# Minibinder mutations against a Streptomyces helix-turn-helix transcriptional regulator

Target sequence: MPPVRTSNNRTLRDIAGEAREVIERGVEDPDISPVLIARTLGISVRTLHRSFSTTGESVMALVRRRRLQKAHEDLVQSGDIAKVSEIAARWLFSDASHFIRNFKSIYGATPAAYLRSLKNTRDS

Starting binder sequence: SKKEAKKEFEKLKEEAKKAMKEGGKKMHKEAEKIKEELMKVFEKHKDLFSPPSKKVMKKFQKYKKKHPEDLEDPDIALEILMFLLEKLIKLLQ

In silico complex, binder last:
């Protein structure tokens, strides 16, 4: 059995929580990476990945999901379907097909269709 | 010229915006029209396009072959075309 690390009383759950906070602060940073996050927390990349092993999503999958959530917030706030690509770029989505498919997967419609459905619901 | 190509893409971008705002049954027809015109404008001016622009178009062609069903959905099609047009315009300066 590998020895239990006892150096600072940080559990893997504590580390995952700290990493989520770092991700939230750095969600707009194009250079965010597992290496950068681990360095910020004073841990190894291996420990960082291990802290996420039971969450069902990798560190970078979380970064992308948070960026998608931020894009959704901006879209709803603007209400302007003409700004979809600008907002996607702001949140570092360089691949249009991945953005649109991921948005549809989570929110049930493409960005523009989503905004139109919100307007139609209010107008009806 | 680069200015002419940019102007033609800007026009298609405005058409895409209008179709996306209006929605409805016309979206399919408009998406097909804009897709065809985009390809014509790119081909007409292809000697003006830098390697990054050609890479963007190659990626779009690869996407069309991989996921043709996406382009049958006019919401997806128009949003993809909008992204493509914005990128091509930016790369022309």
């Amino acid at each position: 059995m590998p020895p239990v690390r006892t150096s600072n009383n940080r559990t893997l759950r504590d580390i995952a929580g700290e990493a989520r906070e770092v991700i939230e602060r750095g969600v707009e940073d194009p250079d965010i990476s597992p290496v950068l996050i681990a360095r910020t927390l004073g841990i190894s990349v291996r420990t960082l990945h291990r802290s996420f092993s039971t969450t069902g999503e990798s560190v970078m999958a979380l970064v992308r999901r948070r960026r998608l959530q931020k894009a959704h917030e901006d879209l709803v706030q603007s209400g302007d379907i003409a700004k979809v690509s600008e907002i996607a770029a702001r949140w570092l989505f360089s691949d249009a097909s991945h953005f649109i498919r991921n948005f549809k997967s989570i929110y049930g419609a493409t960005p523009a269709a989503y905004l139109r459905s919100l307007k139609n619901t209010r107008d009806s | 010229s680069k200015k002419e190509a940019k102007k033609e893409f800007e026009k298609l971008k405005e058409e895409a915006k209008k179709a996306m705002k209006e929605g409805g049954k016309k979206m399919h027809k408009e998406a097909e029209k804009i897709k065809e015109e985009l390809m014509k404008v790119f081909e007409k001016h292809k000697d003006l396009f830098s390697p990054p622009s050609k890479k963007v178009m190659k990626k779009f062609q690869k996407y069309k072959k991989k996921h043709p069903e996406d382009l049958e959905d006019p919401d997806i099609a128009l949003e993809i075309l909008m992204f493509l047009l914005e990128k091509l315009i930016k790369l022309l300066q």

All structures and effects here were predicted, and none came from measurement.

## Position 83 and binder helix 1

The first candidate, F83E, ranked worse than the starting design. On binder helix 5, F83 had rested against target V84, S85, A88, A96, F99 and I100, and with glutamate the binder could not be placed reliably. Burying a charge in this largely nonpolar patch was probably costly.

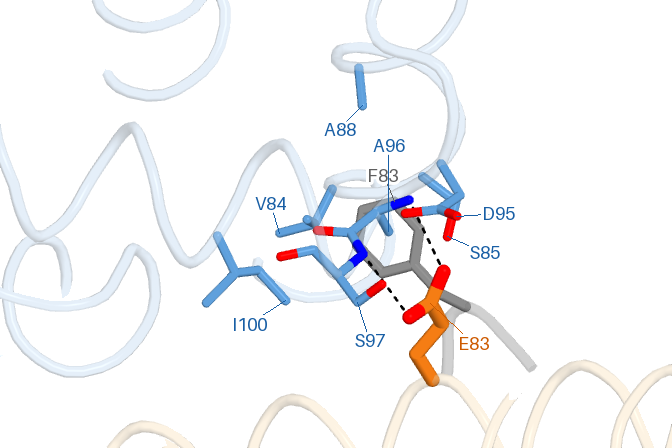
F83E near target V84, A96 and I100, with the old side chain gray, the new one orange and target residues blue. In every panel, a dashed line is a polar contact in that particular model; the text counts only contacts that most of the models share.

With M20L and K66E together, computed binding rose sharply, and this candidate became the parent. L20 on helix 1 kept the methionine's packing against target I81 and A112 and its backbone hydrogen bond to R116. Position 66 on helix 3 had no lasting target contact in either form. Leucine may have fitted the nonpolar site with less flexibility, but the contacts did not explain the gain or show which mutation caused it.

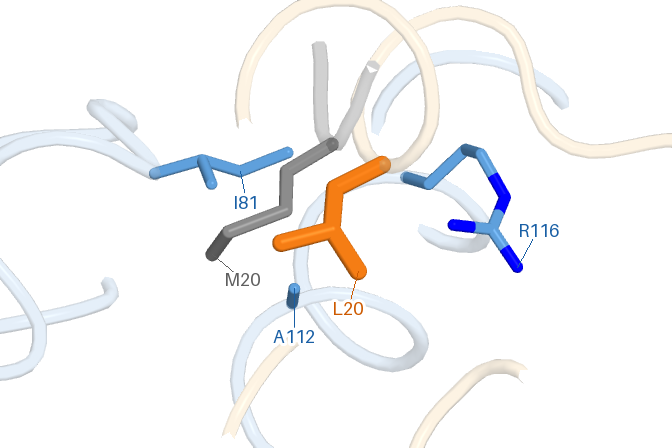
M20L with target I81, A112 and R116.

K17V ranked better and was carried forward. Valine on helix 1 lay against target A82, as lysine had. Elsewhere, binder K21 gained packing on target I81 and binder M82 on V84, while binder E86 lost its hydrogen bond to S85. A compact, uncharged side chain may have let the surfaces settle closer.

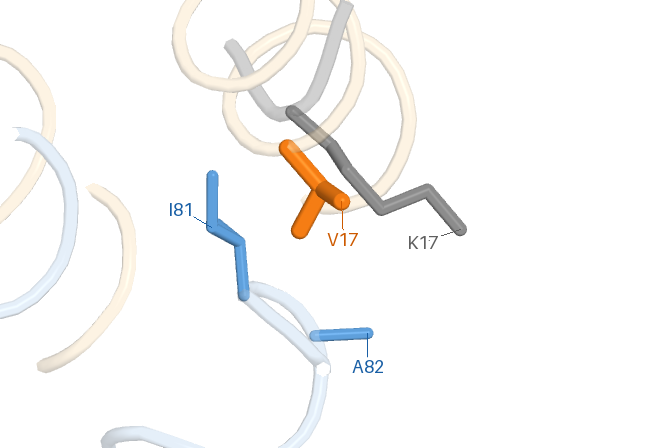
K17V beside target I81 and A82.

## Binder helix 5 at positions 79 and 83

Pairing E79Q with F83L lowered computed binding. Q79 preserved the hydrogen bonds to target T110 and the backbone of A112, but no longer packed against T110 or P111. L83 reached only S85 and A96 of the phenylalanine's patch. Either the lost charge or the thinner packing could have been responsible.

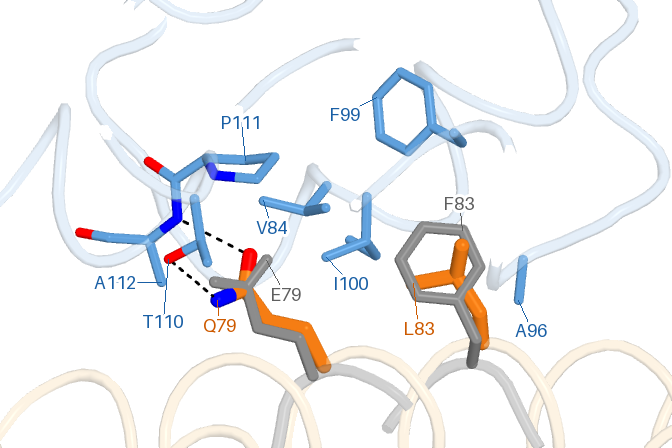
E79Q and F83L among target V84, F99, I100, T110 and A112.

F83H ranked level with the parent and was not kept. Histidine also touched only target S85 and A96, so the full reach of phenylalanine was apparently dispensable. Unlike glutamate, histidine offered a flat ring that could stay neutral, which may explain the tolerance.

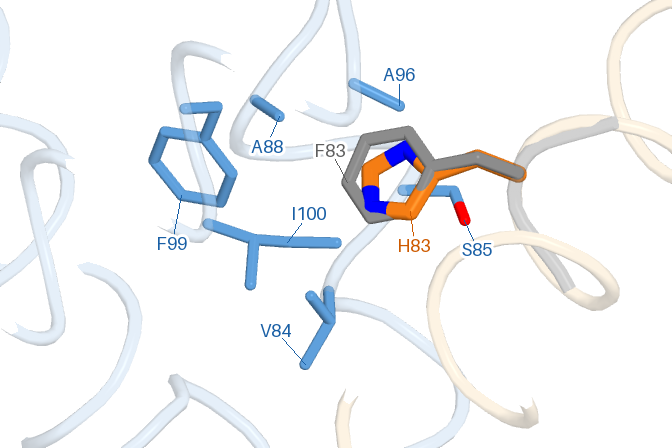
F83H with target S85, A96, F99 and I100.

Computed binding fell steeply with E79D. Aspartate still touched target I100 and hydrogen-bonded to T110, but lost the bond to the A112 backbone and the packing on T110, P111 and A112. Binder D75, I76 and I80 also shed contacts. Since the charge was unchanged, the likely cause was a side chain one carbon too short to reach the backbone NH at the start of the target helix.

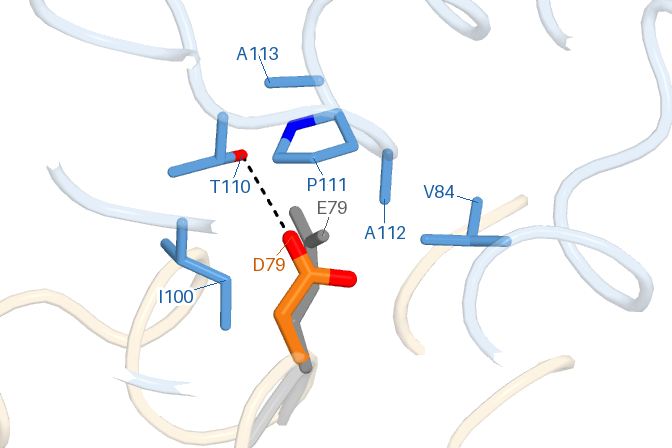
E79D near target I100, T110, P111 and A112.

## Around target I81, I100 and R116

The L20W candidate ranked far worse. Tryptophan kept target I81 and the backbone bond to R116, but traded packing on A112 for L115 and R116. Binder K21 and D75 made new contacts, while the salt bridge from binder D73 to target K104 disappeared, as did the packing of binder I80 on A96. The large ring probably overfilled the site and shifted the binder.

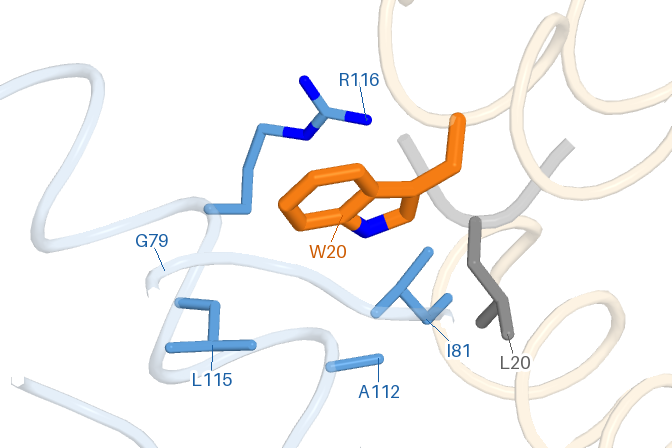
L20W among target I81, A112, L115 and R116.

I80T left computed binding essentially unchanged, and the parent stayed. Isoleucine on helix 5 had covered target A96, S97 and I100, whereas threonine only grazed I100. Binder H67 also lost its hydrogen bond to R101. The packing at position 80 seemed to contribute less than its extent suggested.

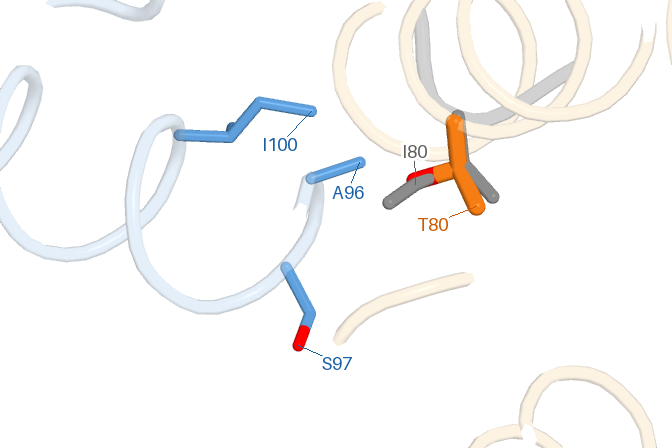
I80T facing target A96, S97 and I100.

Two loop mutations, G23E and H67D, sent computed binding far down. E23 formed a salt bridge with target R116, which glycine had only brushed. D67 lost the histidine's hydrogen bond to R101 and found no steady partner, and binder K21, M27 and D75 lost packing. Removing a flexible loop glycine may have strained the backbone, although its effect could not be separated from that of H67D.

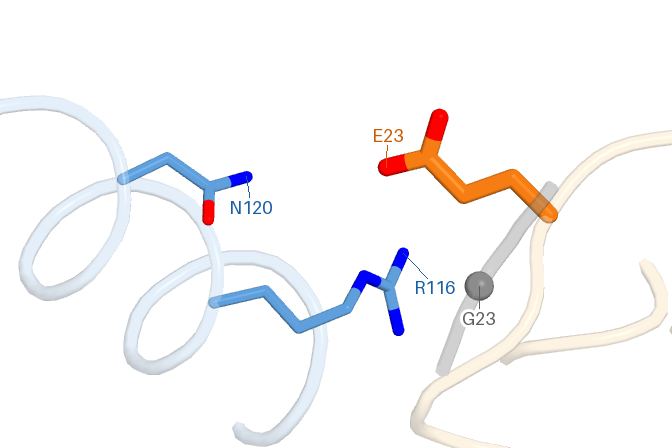
G23E with target R116 and N120.

## Around target S85, D95 and K104

K59A with E86L ranked worse than the parent. On binder helix 3, alanine gave up the salt bridge to target D95 and touched F93 instead. On helix 5, L86 extended the packing from target S85 to target E86 and A89, while binder M82 lost V84. The missing salt bridge was a plausible cause, but neither mutation was tested alone.

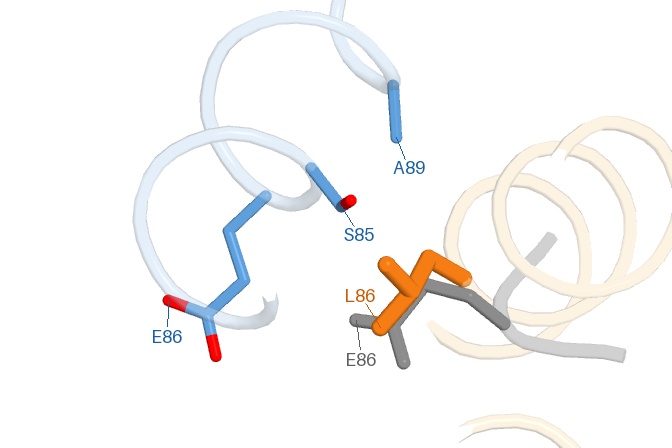
Binder E86L against target S85, E86 and A89.

The ranking held steady with K21A and D73Q, which were not carried forward. A21 on helix 1 made only faint contact with target I81 and R116, where lysine had packed on I81. In the loop, Q73 replaced the salt bridge to target K104 with a hydrogen bond. Neither original charge appeared essential, unless opposing effects cancelled.

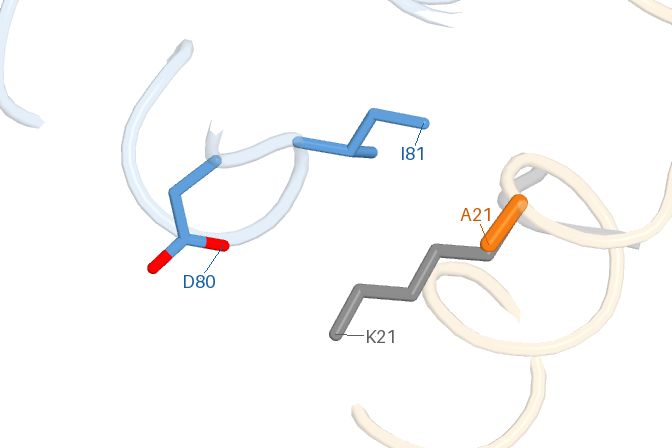
K21A near target D80 and I81.

## Binder helix 5 at positions 83 and 86

Computed binding went down for Y63I combined with F83Y. I63 on helix 3 touched target S97, as tyrosine had. Y83 hydrogen-bonded to the backbone of target F93 and S94 but packed only on S85 and A96, and binder I80 lost A96 and I100. The hydroxyl may have drawn the ring into a less favorable position, though Y63I could also have contributed.

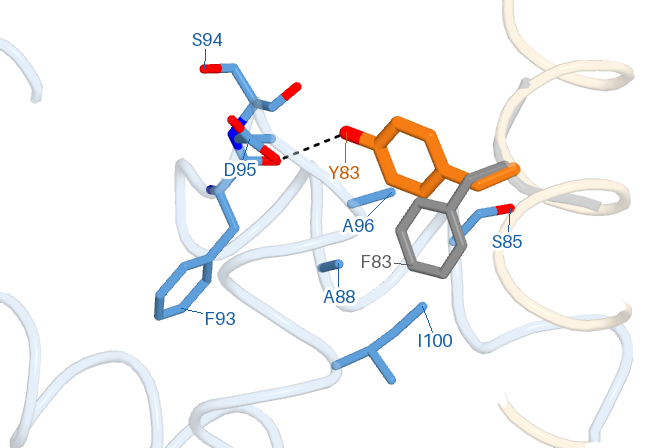
F83Y with target S85, F93, S94 and A96.

F83M ranked about the same as the parent, which was retained. Methionine reached target S85, A96, F99 and I100, giving up V84 and A88. A flexible nonpolar chain could apparently stand in for the ring.

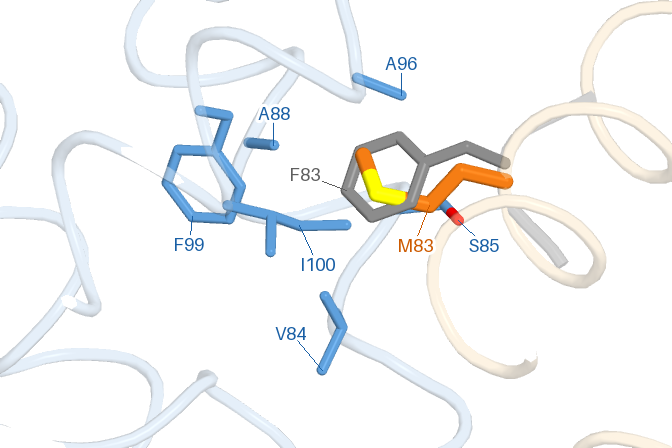
F83M among target S85, A96, F99 and I100.

K35E together with E86Y raised computed binding, giving a new parent. Position 35 on helix 2 stayed clear of the target, and binder M27 lost its packing on R116. Y86 spread over target S85, E86 and A89, where glutamate had packed only on S85. Broader coverage and removal of a negative charge near target E86 may have helped. However, leucine had reached the same residues in a candidate that ranked worse, and the share due to K35E remained unknown.

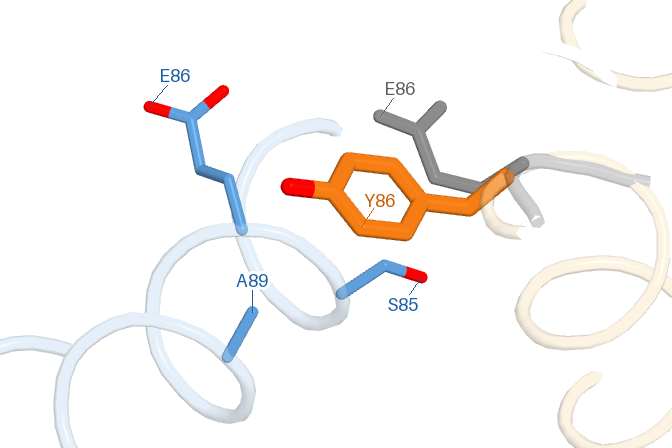
Binder E86Y against target S85, E86 and A89.

## Around target A112, D95 and A82

E79V with K87R ranked much worse. In the parent, these helix 5 residues had both bonded to the target backbone, E79 at A112 and K87 at S94, and E79 had also bonded to T110. The candidate yielded no trustworthy binding arrangement. Valine is short and cannot form side-chain hydrogen bonds, so the result agreed with E79D, though arginine may have added to the loss.

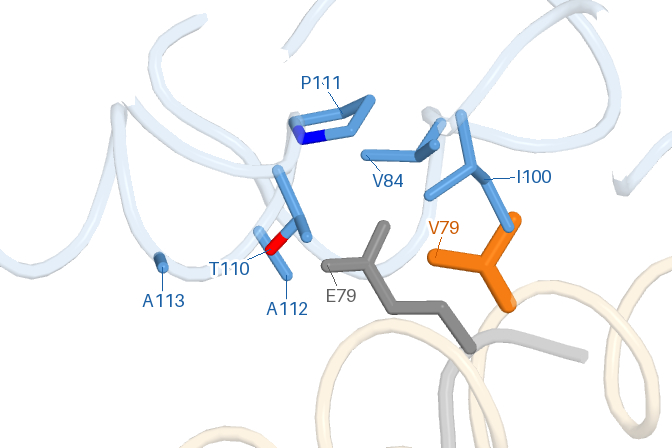
E79V laid onto the parent's pose, with target T110, P111 and A112.

A large drop in computed binding followed V17P and K59Q. P17 kept target A82 but lost I81, which valine had also touched in this parent. Q59 lost the salt bridge to target D95 without replacing it, while binder K87 gained packing on S94. Proline probably disturbed helix 1, and the missing bridge may have compounded this.

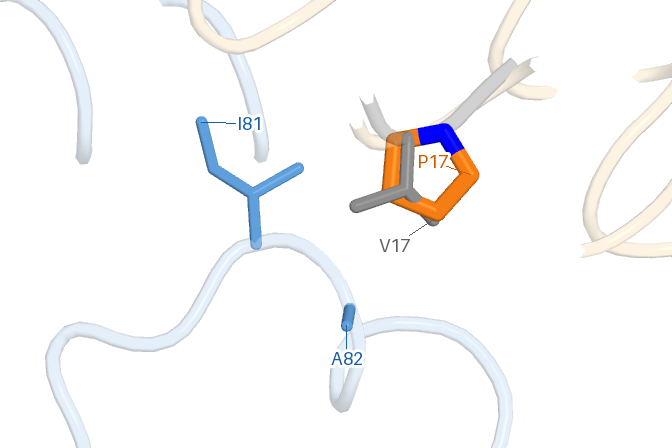
V17P beside target I81 and A82.

## The whole interface

The best design carried K17V, M20L, K35E, K66E and E86Y. It ranked far better than the start, with a confidently predicted interface.

Final binder sequence: SKKEAKKEFEKLKEEAVKALKEGGKKMHKEAEKIEEELMKVFEKHKDLFSPPSKKVMKKFQKYKKEHPEDLEDPDIALEILMFLLYKLIKLLQ

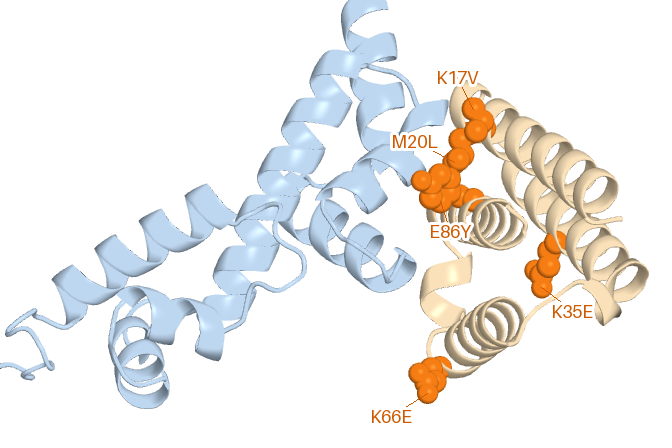
The final complex, with the target pale blue, the binder pale orange and side chains differing from the start as orange spheres.

The predictions favored a binder that held the target with helices 1 and 5. Position 79 was best served by glutamate, long enough to hydrogen-bond to both target T110 and the A112 backbone. Position 83 suited phenylalanine, methionine or histidine against the patch around target A96, while leucine and tyrosine appeared only in pairs that ranked worse. On helix 1, the predictions favored valine at 17 and a medium-sized aliphatic residue at 20, covering target I81, A82 and A112.

At the edges, they supported tyrosine at 86 and keeping K59 opposite target D95, although both inferences rested on paired mutations. Binder positions 21, 73 and 80 tolerated the replacements tried.

The predictions argued against a negative charge at 83, a shorter side chain at 79 and tryptophan at 20 and, less directly, against proline at 17 and the acidic loop pair at 23 and 67. A new salt bridge or hydrogen bond did not by itself ensure better computed binding.